# Fitting an antibody to a bacterial plasmid stabilization protein

A tyrosine near the N terminus of this bacterial plasmid stabilization protein offers a binder both an aromatic ring to lean on and a backbone to pair with. It lies in a loop, beside helices that mix leucines with charged residues. Our binder is an antibody Fv, numbered sequentially along each chain.

Target sequence: MISLPHYTTQAAEDLKRIEKMTAQRILDKVDFYCRQSNPLHYAKKLTNFSGGRYRFRVGDYRVIFDLDERGNIIILVILTVRHRREAYD

Starting heavy and light chains: VH: QVQLVQSGGEVKKPGASVKVSCKASGYSFIVDVISWVRQAPGQGLEWMGWIIALFDKINYEQKFQGRVTMTTDTSTGTAYMELRSLTSDDTAVYYCARYHYNWQFMTIILYGPVWGQGTTVTVSS VL: DIQLTQSPDSLAVSLGERATINCKSSQSLFFSKDQKNQLAWYQQKPGQPPKLLIYWASTRASGVPDRFSGSGSGTDFTLTISSLQAEDVAVYYCQQAYGGTLTFGGGTKVDIK

Co-folded model of the target and the binder:
């Protein structure tokens, strides 16, 4: 079974505000990471949050995600490096 | 646990239009494929087209090109299919279905689809 | 446009016997980038939406009994029900997802003989 990313409403709204070609590149890279045998190899675990939150890096963007109880990747928000603090202060 | 809930059945006269809604709950479908399929009484499944809400990526089946419009309202999590210039041949149950989309390969992912309950549209004089 | 031709149109099989349904595509459904045949099999009972049985030609969906199996590659595909049960009376459809469309075969009605 392929590891499929799921996008929250907030992550979807973040994608709509990003320039189309950049948003396409983010989606492409997330699918690439999720297709790998160990997607978490490409992620960093975030220690400032209860529950195991992670991020993928795509250029100037951080893709913040959780794992659900079945191990599915749930994309929560998509931030630029300059806006990362607002989501996780 | 994604669910798709469709609008109620409709009776239409020839020449009218119908707009069927498909409301999703659970995760956002903005990056997913919403496919529309119909089934006339006693007949097989007929694919009509699909939409991905992100950037309004659309693919209509040739037979319906020019008569069908697929749209979404991402703020309410609702997809719509409008079919115009109805004839009795358009009498059918209309389904929506959500598929995942692989953005790396630009392919529709066949496993884990979620289907709406169907909407009966009857076109009669 | 990709055409899917199912055969037979209908099939009557004794309980416990094997049912075999064929689907032929007008062009290959093998997608080289993911190494998968872009073909699925669905079961539909009256008044219900279709239920996924098989995807990628041969992979059984979660919760589908092992009596259902899919085989084939490229243009020729087969759904097999190894020991037909009463609850398997339904219409079966193949579906392709190659080239960005999601068309169906014409369906095969399976009944108990």
């Amino acid at each position: 079974m392929i590891s499929l990313p799921h996008y929250t409403t907030q992550a979807a709204e973040d994608l709509k505000r990003i320039e189309k070609m950049t948003a396409q590149r983010i989606l492409d890279k997330v699918d690439f990471y999720c297709r790998q045998s160990n997607p978490l190899h490409y992620a960093k675990k975030l220690t400032n949050f209860s529950g195991g939150r992670y991020r993928f890096r795509v250029g100037d963007y951080r893709v913040i995600f959780d794992l659900d109880e079945r191990g599915n990747i749930i994309i929560l928000v998509i931030l630029t490096v300059r806006h990362r603090r607002e989501a996780y202060d | 646990q994604v669910q798709l809930v469709q609008s109620g059945g409709e009776v239409k006269k020839p020449g009218a239009s119908v707009k069927v809604s498909c409301k999703a709950s659970g995760y956002s479908f903005i990056v997913d494929v919403i496919s529309w399929v119909r089934q006339a009484p006693g007949q097989g499944l007929e694919w009509m087209g699909w939409i991905i809400a992100l950037f309004d990526k659309i693919n209509y089946e040739q037979k319906f090109q020019g008569r069908v419009t697929m749209t979404t309202d991402t703020s309410t999590g609702t997809a719509y299919m409008e079919l115009r210039s109805l004839t009795s041949d358009d009498t059918a149950v209309y389904y929506c279905a959500r598929y995942h989309y692989n953005w790396q390969f630009m392919t529709i992912i066949l496993y884990g689809p979620v289907w709406g309950q169907g909407t009966t549209v009857t076109v009669s004089s | 446009d990709i055409q899917l031709t199912q055969s037979p149109d209908s099939l009557a099989v004794s309980l416990g016997e094997r049912a075999t349904i064929n689907c032929k595509s007008s062009q290959s459904l093998f997608f080289s980038k993911d190494q998968k045949n872009q073909l699925a099999w669905y079961q539909q009972k009256p008044g219900q939406p279709p239920k996924l049985l098989i995807y990628w030609a041969s992979t059984r969906a979660s919760g589908v009994p092992d009596r259902f199996s899919g085989s084939g590659s490229g243009t020729d595909f087969t759904l097999t029900i190894s020991s037909l049960q009463a609850e398997d009376v339904a219409v079966y459809y193949c579906q392709q997802a190659y080239g960005g469309t999601l068309t169906f075969g014409g369906g095969t009605k399976v009944d108990i003989k």

Nothing here is measured: all structures and outcomes come from a structure prediction model. Each candidate is made from, and compared with, the best design so far, called the parent.

## CDR-H2 and CDR-H3, from the helices to the N terminus

What does heavy L54N, in CDR-H2, do?

Result: The candidate is much less likely to bind, by the model. Heavy Leu54 rests against target Leu15 and Lys16, but with asparagine the antibody cannot be placed reliably. A polar amide probably suits these hydrocarbon surfaces poorly.

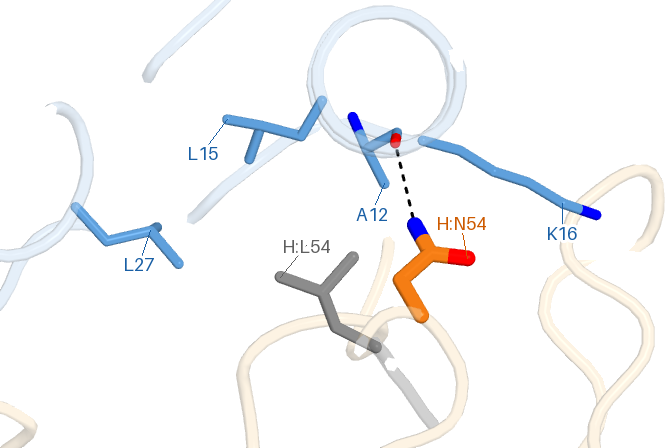
Heavy L54N near target Leu15 and Lys16, with the old side chain gray, the new one orange and target residues blue. Dashes in these pictures mark polar contacts in a single prediction; a bond that most other predictions lack is treated as absent in the text.

How about glycine at the same spot, heavy L54G?

Result: This is also predicted to be very harmful, and the pose is again uncertain. Glycine has no side chain to offer target Leu15 and Lys16. Together, the two edits suggest a need for nonpolar bulk.

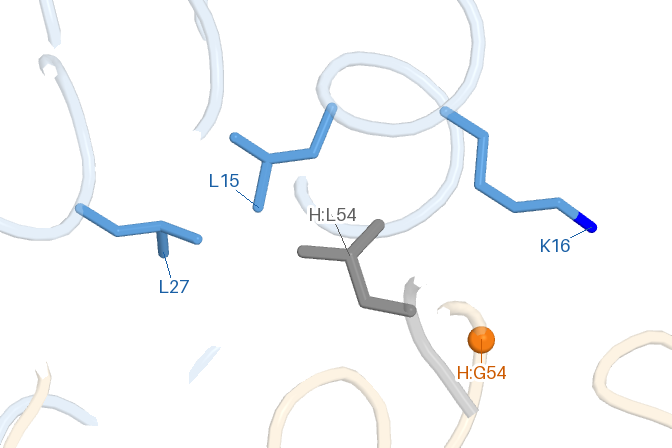
Heavy L54G, laid onto the parent's pose, near target Leu15, Lys16 and Leu27.

What happens when heavy F55L in CDR-H2 comes with heavy Y111Q in CDR-H3?

Result: The pair is predicted to be helpful and is carried forward. Heavy Phe55 lay against target Lys20 and Ala23; the leucine meets target Gln24 and makes a backbone hydrogen bond to target Lys20. Heavy Gln111 keeps the tyrosine's hydrogen bond to the backbone of target Ile2, while its packing shifts from target Ile2 and Leu4 to Met1. Heavy Asn102 also gains a hydrogen bond to target Arg35. Neither edit can be credited alone.

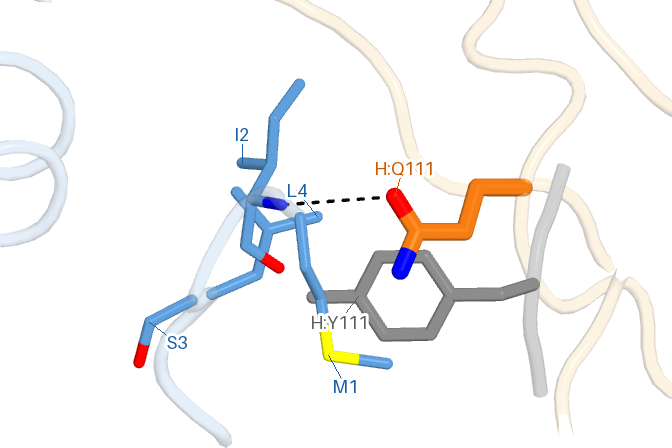
Heavy Y111Q beside target Met1, Ile2, Ser3 and Leu4.

How does a shorter polar side chain in CDR-H3, heavy N102S, fare?

Result: By the model, binding is more likely, and this becomes the parent. Asparagine hydrogen-bonded to target Arg35, whereas serine also engages target Asp31. A small hydroxyl that both donates and accepts seems well matched to these opposite charges. Heavy Gln104, Phe105 and Gln111 also gain packing against target Phe32, Arg35 and Ile2, respectively.

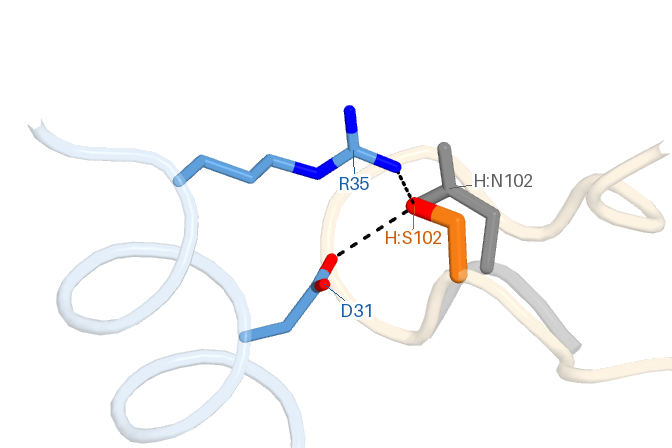
Heavy N102S with target Asp31 and Arg35.

## Around the target's N-terminal loop

What follows from heavy S28L in CDR-H1?

Result: The edit is predicted to be very harmful. Heavy Ser28 pairs backbone to backbone with target Tyr7; leucine loses that bond and touches target Thr9. Heavy Tyr27, Ile30 and Val31 lose contacts too, so the larger side chain probably displaces the loop.

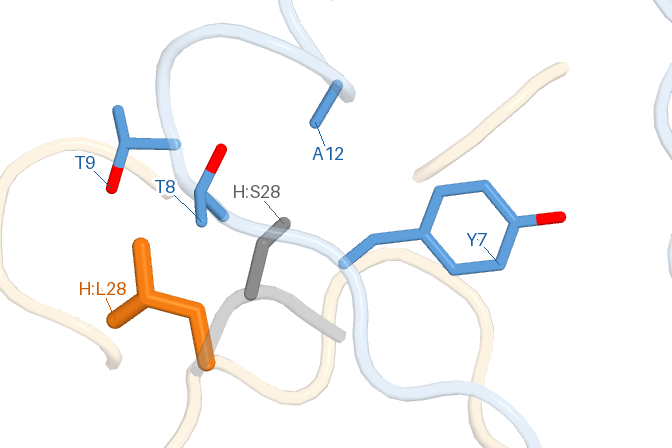
Heavy S28L beside target Tyr7, Thr8 and Thr9.

What about light W56D, in CDR-L2?

Result: The model finds this candidate less likely to bind. Light Trp56 covers target Ile2, while aspartate makes no lasting contact. Heavy Gln111 also loses its hold on target Met1 and Ile2, suggesting that the broad ring helps steady the target's N terminus.

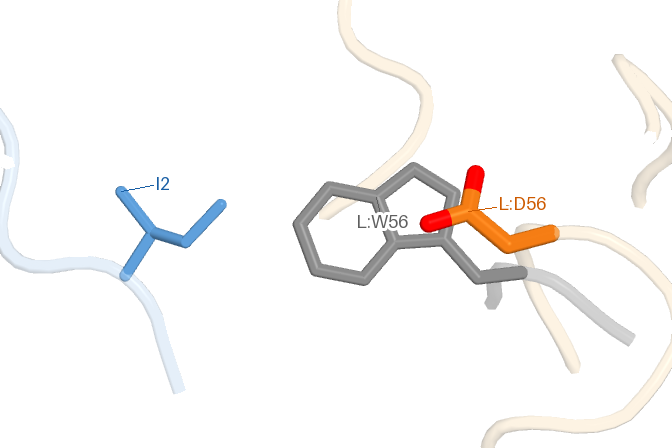
Light W56D and target Ile2.

Does light T59S, further along CDR-L2, change anything?

Result: It is predicted to be harmless but brings no gain, so the parent stays. Neither threonine nor serine touches the target consistently, which probably explains the indifference.

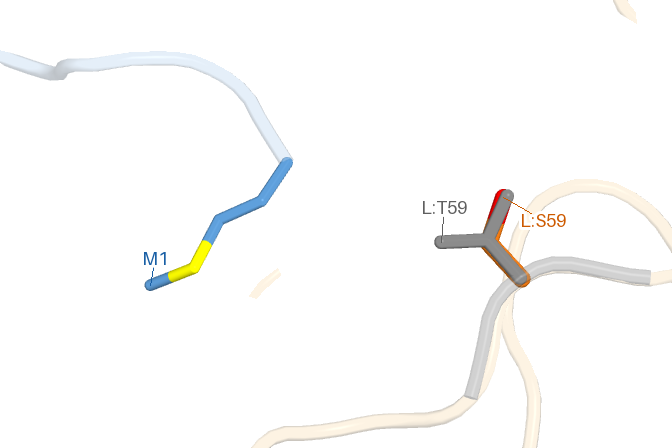
Light T59S with target Met1.

How does heavy H100L in CDR-H3 turn out?

Result: Binding is less likely, by the model. Both histidine and leucine sit against target Leu4, so that contact does not explain it. The cost may lie elsewhere: heavy Tyr27, Gln104 and Ile109 lose their packing against target Tyr7, Phe32 and Leu4, respectively.

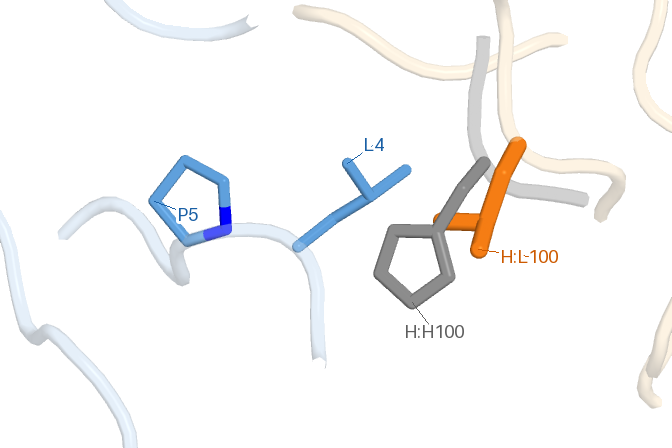
Heavy H100L near target Leu4 and Pro5.

What comes of removing a hydroxyl from CDR-H1 with heavy Y27F?

Result: The edit is predicted to be harmful. Heavy Tyr27 nestles against target His6, Tyr7 and Ile74, but phenylalanine only grazes His6. The backbone bond between heavy Ser28 and target Tyr7 also disappears. The hydroxyl may help position the ring, and the loop with it.

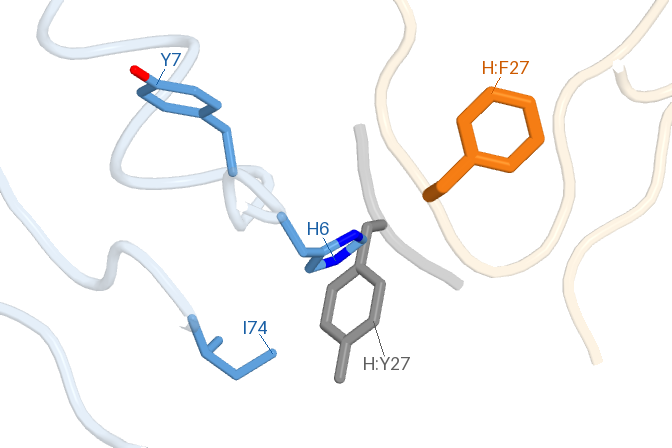
Heavy Y27F among target His6, Tyr7 and Ile74.

And moving a side-chain branch in CDR-H3, with heavy I109L?

Result: This candidate is less likely to bind, by the model. Heavy Ile109 fits against target Ile2 and Leu4, whereas leucine merely brushes target Leu4 and Arg35. Heavy Gln104 gains a hydrogen bond to target Arg35 but leaves target Phe32. Shape seems to matter even at equal size.

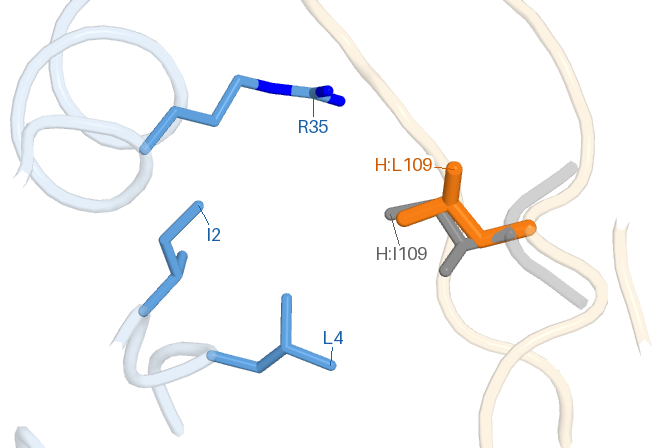
Heavy I109L near target Ile2, Leu4 and Arg35.

What does an extra carbon in CDR-H1, heavy V31L, do?

Result: The model predicts it to be very harmful. Leucine keeps valine's contacts with target Tyr7 and Leu27 and adds target Leu15. However, heavy Tyr27 stops packing against target Tyr7, as does heavy Gln111 against target Ile2. The added bulk may crowd a snug site.

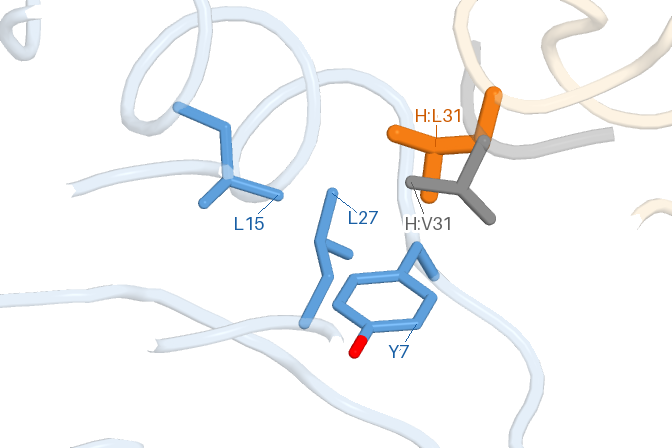
Heavy V31L among target Tyr7, Leu15 and Leu27.

## The heavy loops and the face around target Asp31

How do heavy S28D and heavy S102N fare together?

Result: Binding becomes far less likely, by the model. In the parent, heavy Ser28 pairs with target Tyr7 and heavy Ser102 bonds to target Asp31 and Arg35; this candidate has no dependable pose. It undoes an edit predicted to be helpful, but the aspartate's share of the damage is unknown.

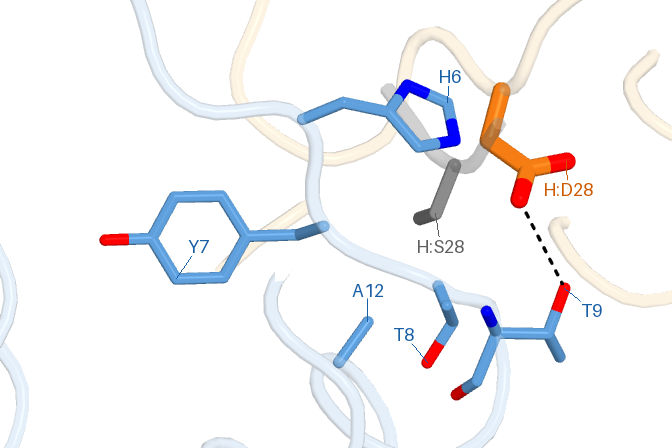
Heavy S28D near target His6, Tyr7, Thr8 and Thr9.

What about two beta-branched replacements, heavy L55I and heavy S102V?

Result: The combination is predicted to be very harmful. Heavy Ile55 gives up leucine's contact with target Gln24 and only skims target Lys20. Heavy Val102, lacking a hydroxyl, loses the hydrogen bonds to target Asp31 and Arg35. Either edit, or both, could be responsible.

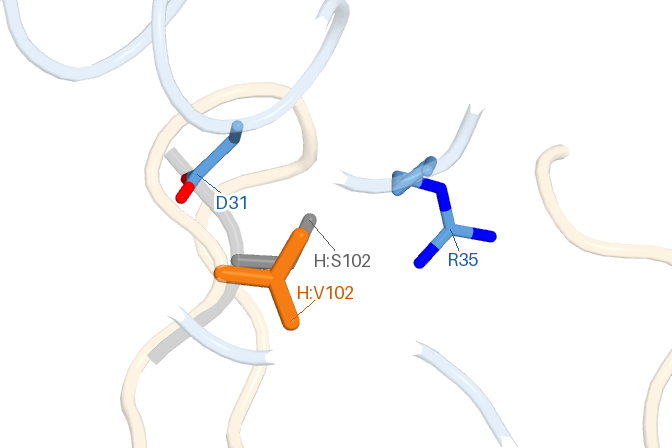
Heavy S102V facing target Asp31 and Arg35.

What happens with heavy W103I, in the middle of CDR-H3?

Result: By the model, the candidate is much less likely to bind. Heavy Trp103 spans target Gln24 and Leu27 and makes a backbone hydrogen bond to target Asp31. With isoleucine no trustworthy pose emerges, perhaps because it cannot cover the same stretch of helix.

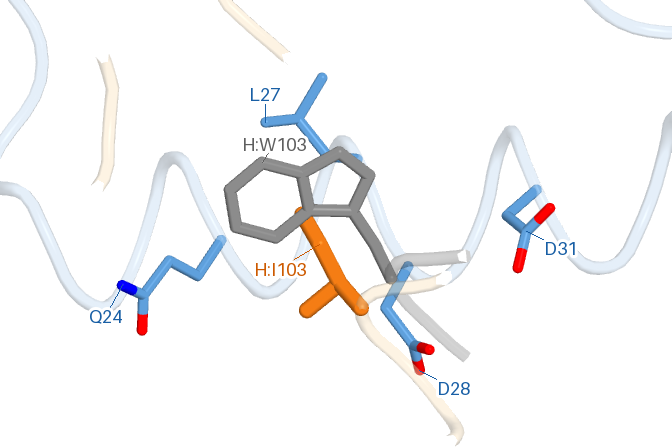
Heavy W103I with target Gln24, Leu27, Asp28 and Asp31.

How does CDR-H3 respond to heavy S102T plus heavy I109V?

Result: These edits are predicted to be very harmful together. Despite its hydroxyl, heavy Thr102 loses serine's hydrogen bonds and only grazes target Asp31. Heavy Val109 loses target Ile2 and hardly reaches target Leu4.

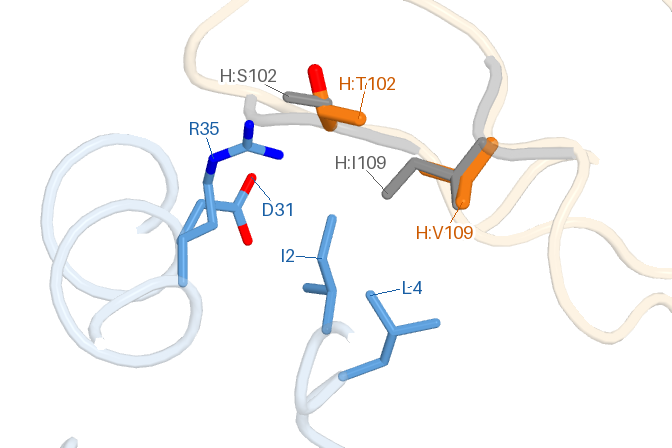
Heavy S102T and I109V with target Ile2, Leu4, Asp31 and Arg35.

What does heavy I109V do alone?

Result: Binding is less likely than for the parent, by the model. Valine again seems too short to match isoleucine's packing against target Ile2 and Leu4. The drop is smaller than for the pair, suggesting that threonine's extra methyl at heavy position 102 carries its own cost.

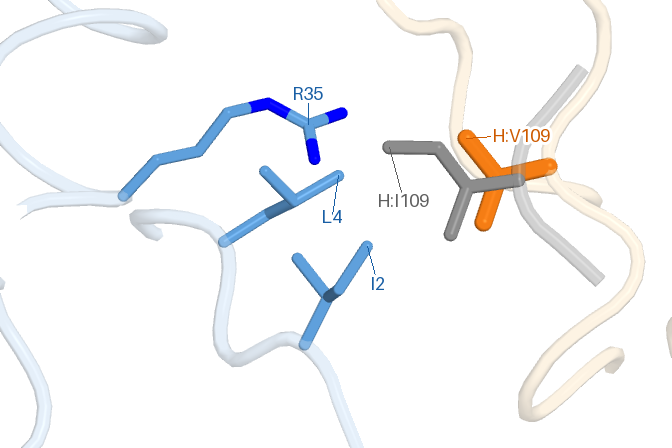
Heavy I109V near target Ile2, Leu4 and Arg35.

What is the effect of heavy Q104L, also in CDR-H3?

Result: The edit is predicted to be helpful and is kept. Like glutamine, leucine makes a backbone hydrogen bond to target Asp31 and lies against target Asp31 and Phe32. The unchanged contacts do not explain the gain, though a nonpolar side chain may suit the phenyl ring better.

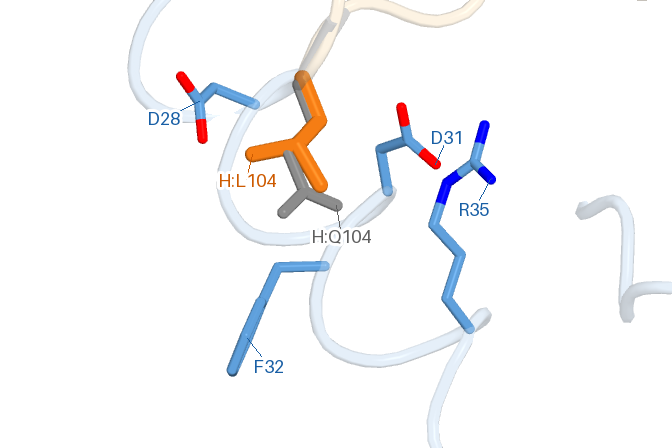
Heavy Q104L beside target Asp28, Asp31, Phe32 and Arg35.

## The whole interface

The best design carries heavy F55L, N102S, Q104L and Y111Q. By the model, it is far more likely to bind than the starting design, and its interface is predicted with confidence.

Final heavy and light chains: VH: QVQLVQSGGEVKKPGASVKVSCKASGYSFIVDVISWVRQAPGQGLEWMGWIIALLDKINYEQKFQGRVTMTTDTSTGTAYMELRSLTSDDTAVYYCARYHYSWLFMTIILQGPVWGQGTTVTVSS VL: DIQLTQSPDSLAVSLGERATINCKSSQSLFFSKDQKNQLAWYQQKPGQPPKLLIYWASTRASGVPDRFSGSGSGTDFTLTISSLQAEDVAVYYCQQAYGGTLTFGGGTKVDIK

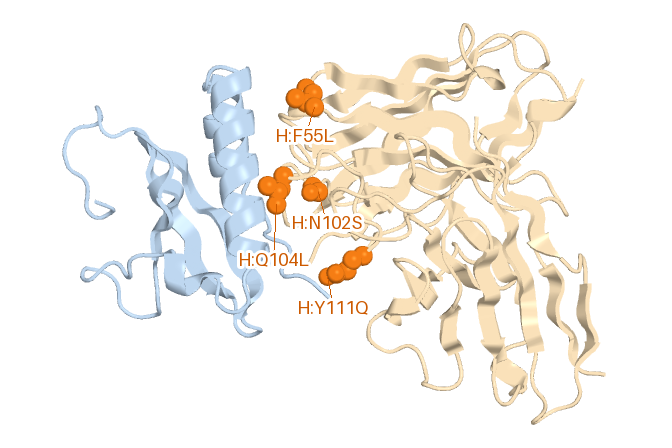
The final complex, with the target pale blue, the binder pale orange and side chains that differ from the start as orange spheres.

Around target Tyr7, the predictions favor a closely fitted CDR-H1: heavy Tyr27 with its hydroxyl, a small heavy Ser28 that permits backbone pairing, and a compact heavy Val31. Target Ile2 and Leu4 are best served by the rings of light Trp56 and heavy His100 and the particular shape of heavy Ile109. Heavy Gln111 and Leu55 are supported only as a pair.

Along the helices, the predictions favor nonpolar bulk: heavy Leu54 at target Leu15, heavy Trp103 across target Gln24 and Leu27, and heavy Leu104 at target Phe32. The charged target Asp31 and Arg35 prefer the small hydroxyl of heavy Ser102.

The model argues against enlarging heavy Ser28 or Val31, putting a branched residue at heavy position 102, and making the hydrophobic anchors smaller or polar. Even conservative swaps at these contacts can be predicted to be harmful.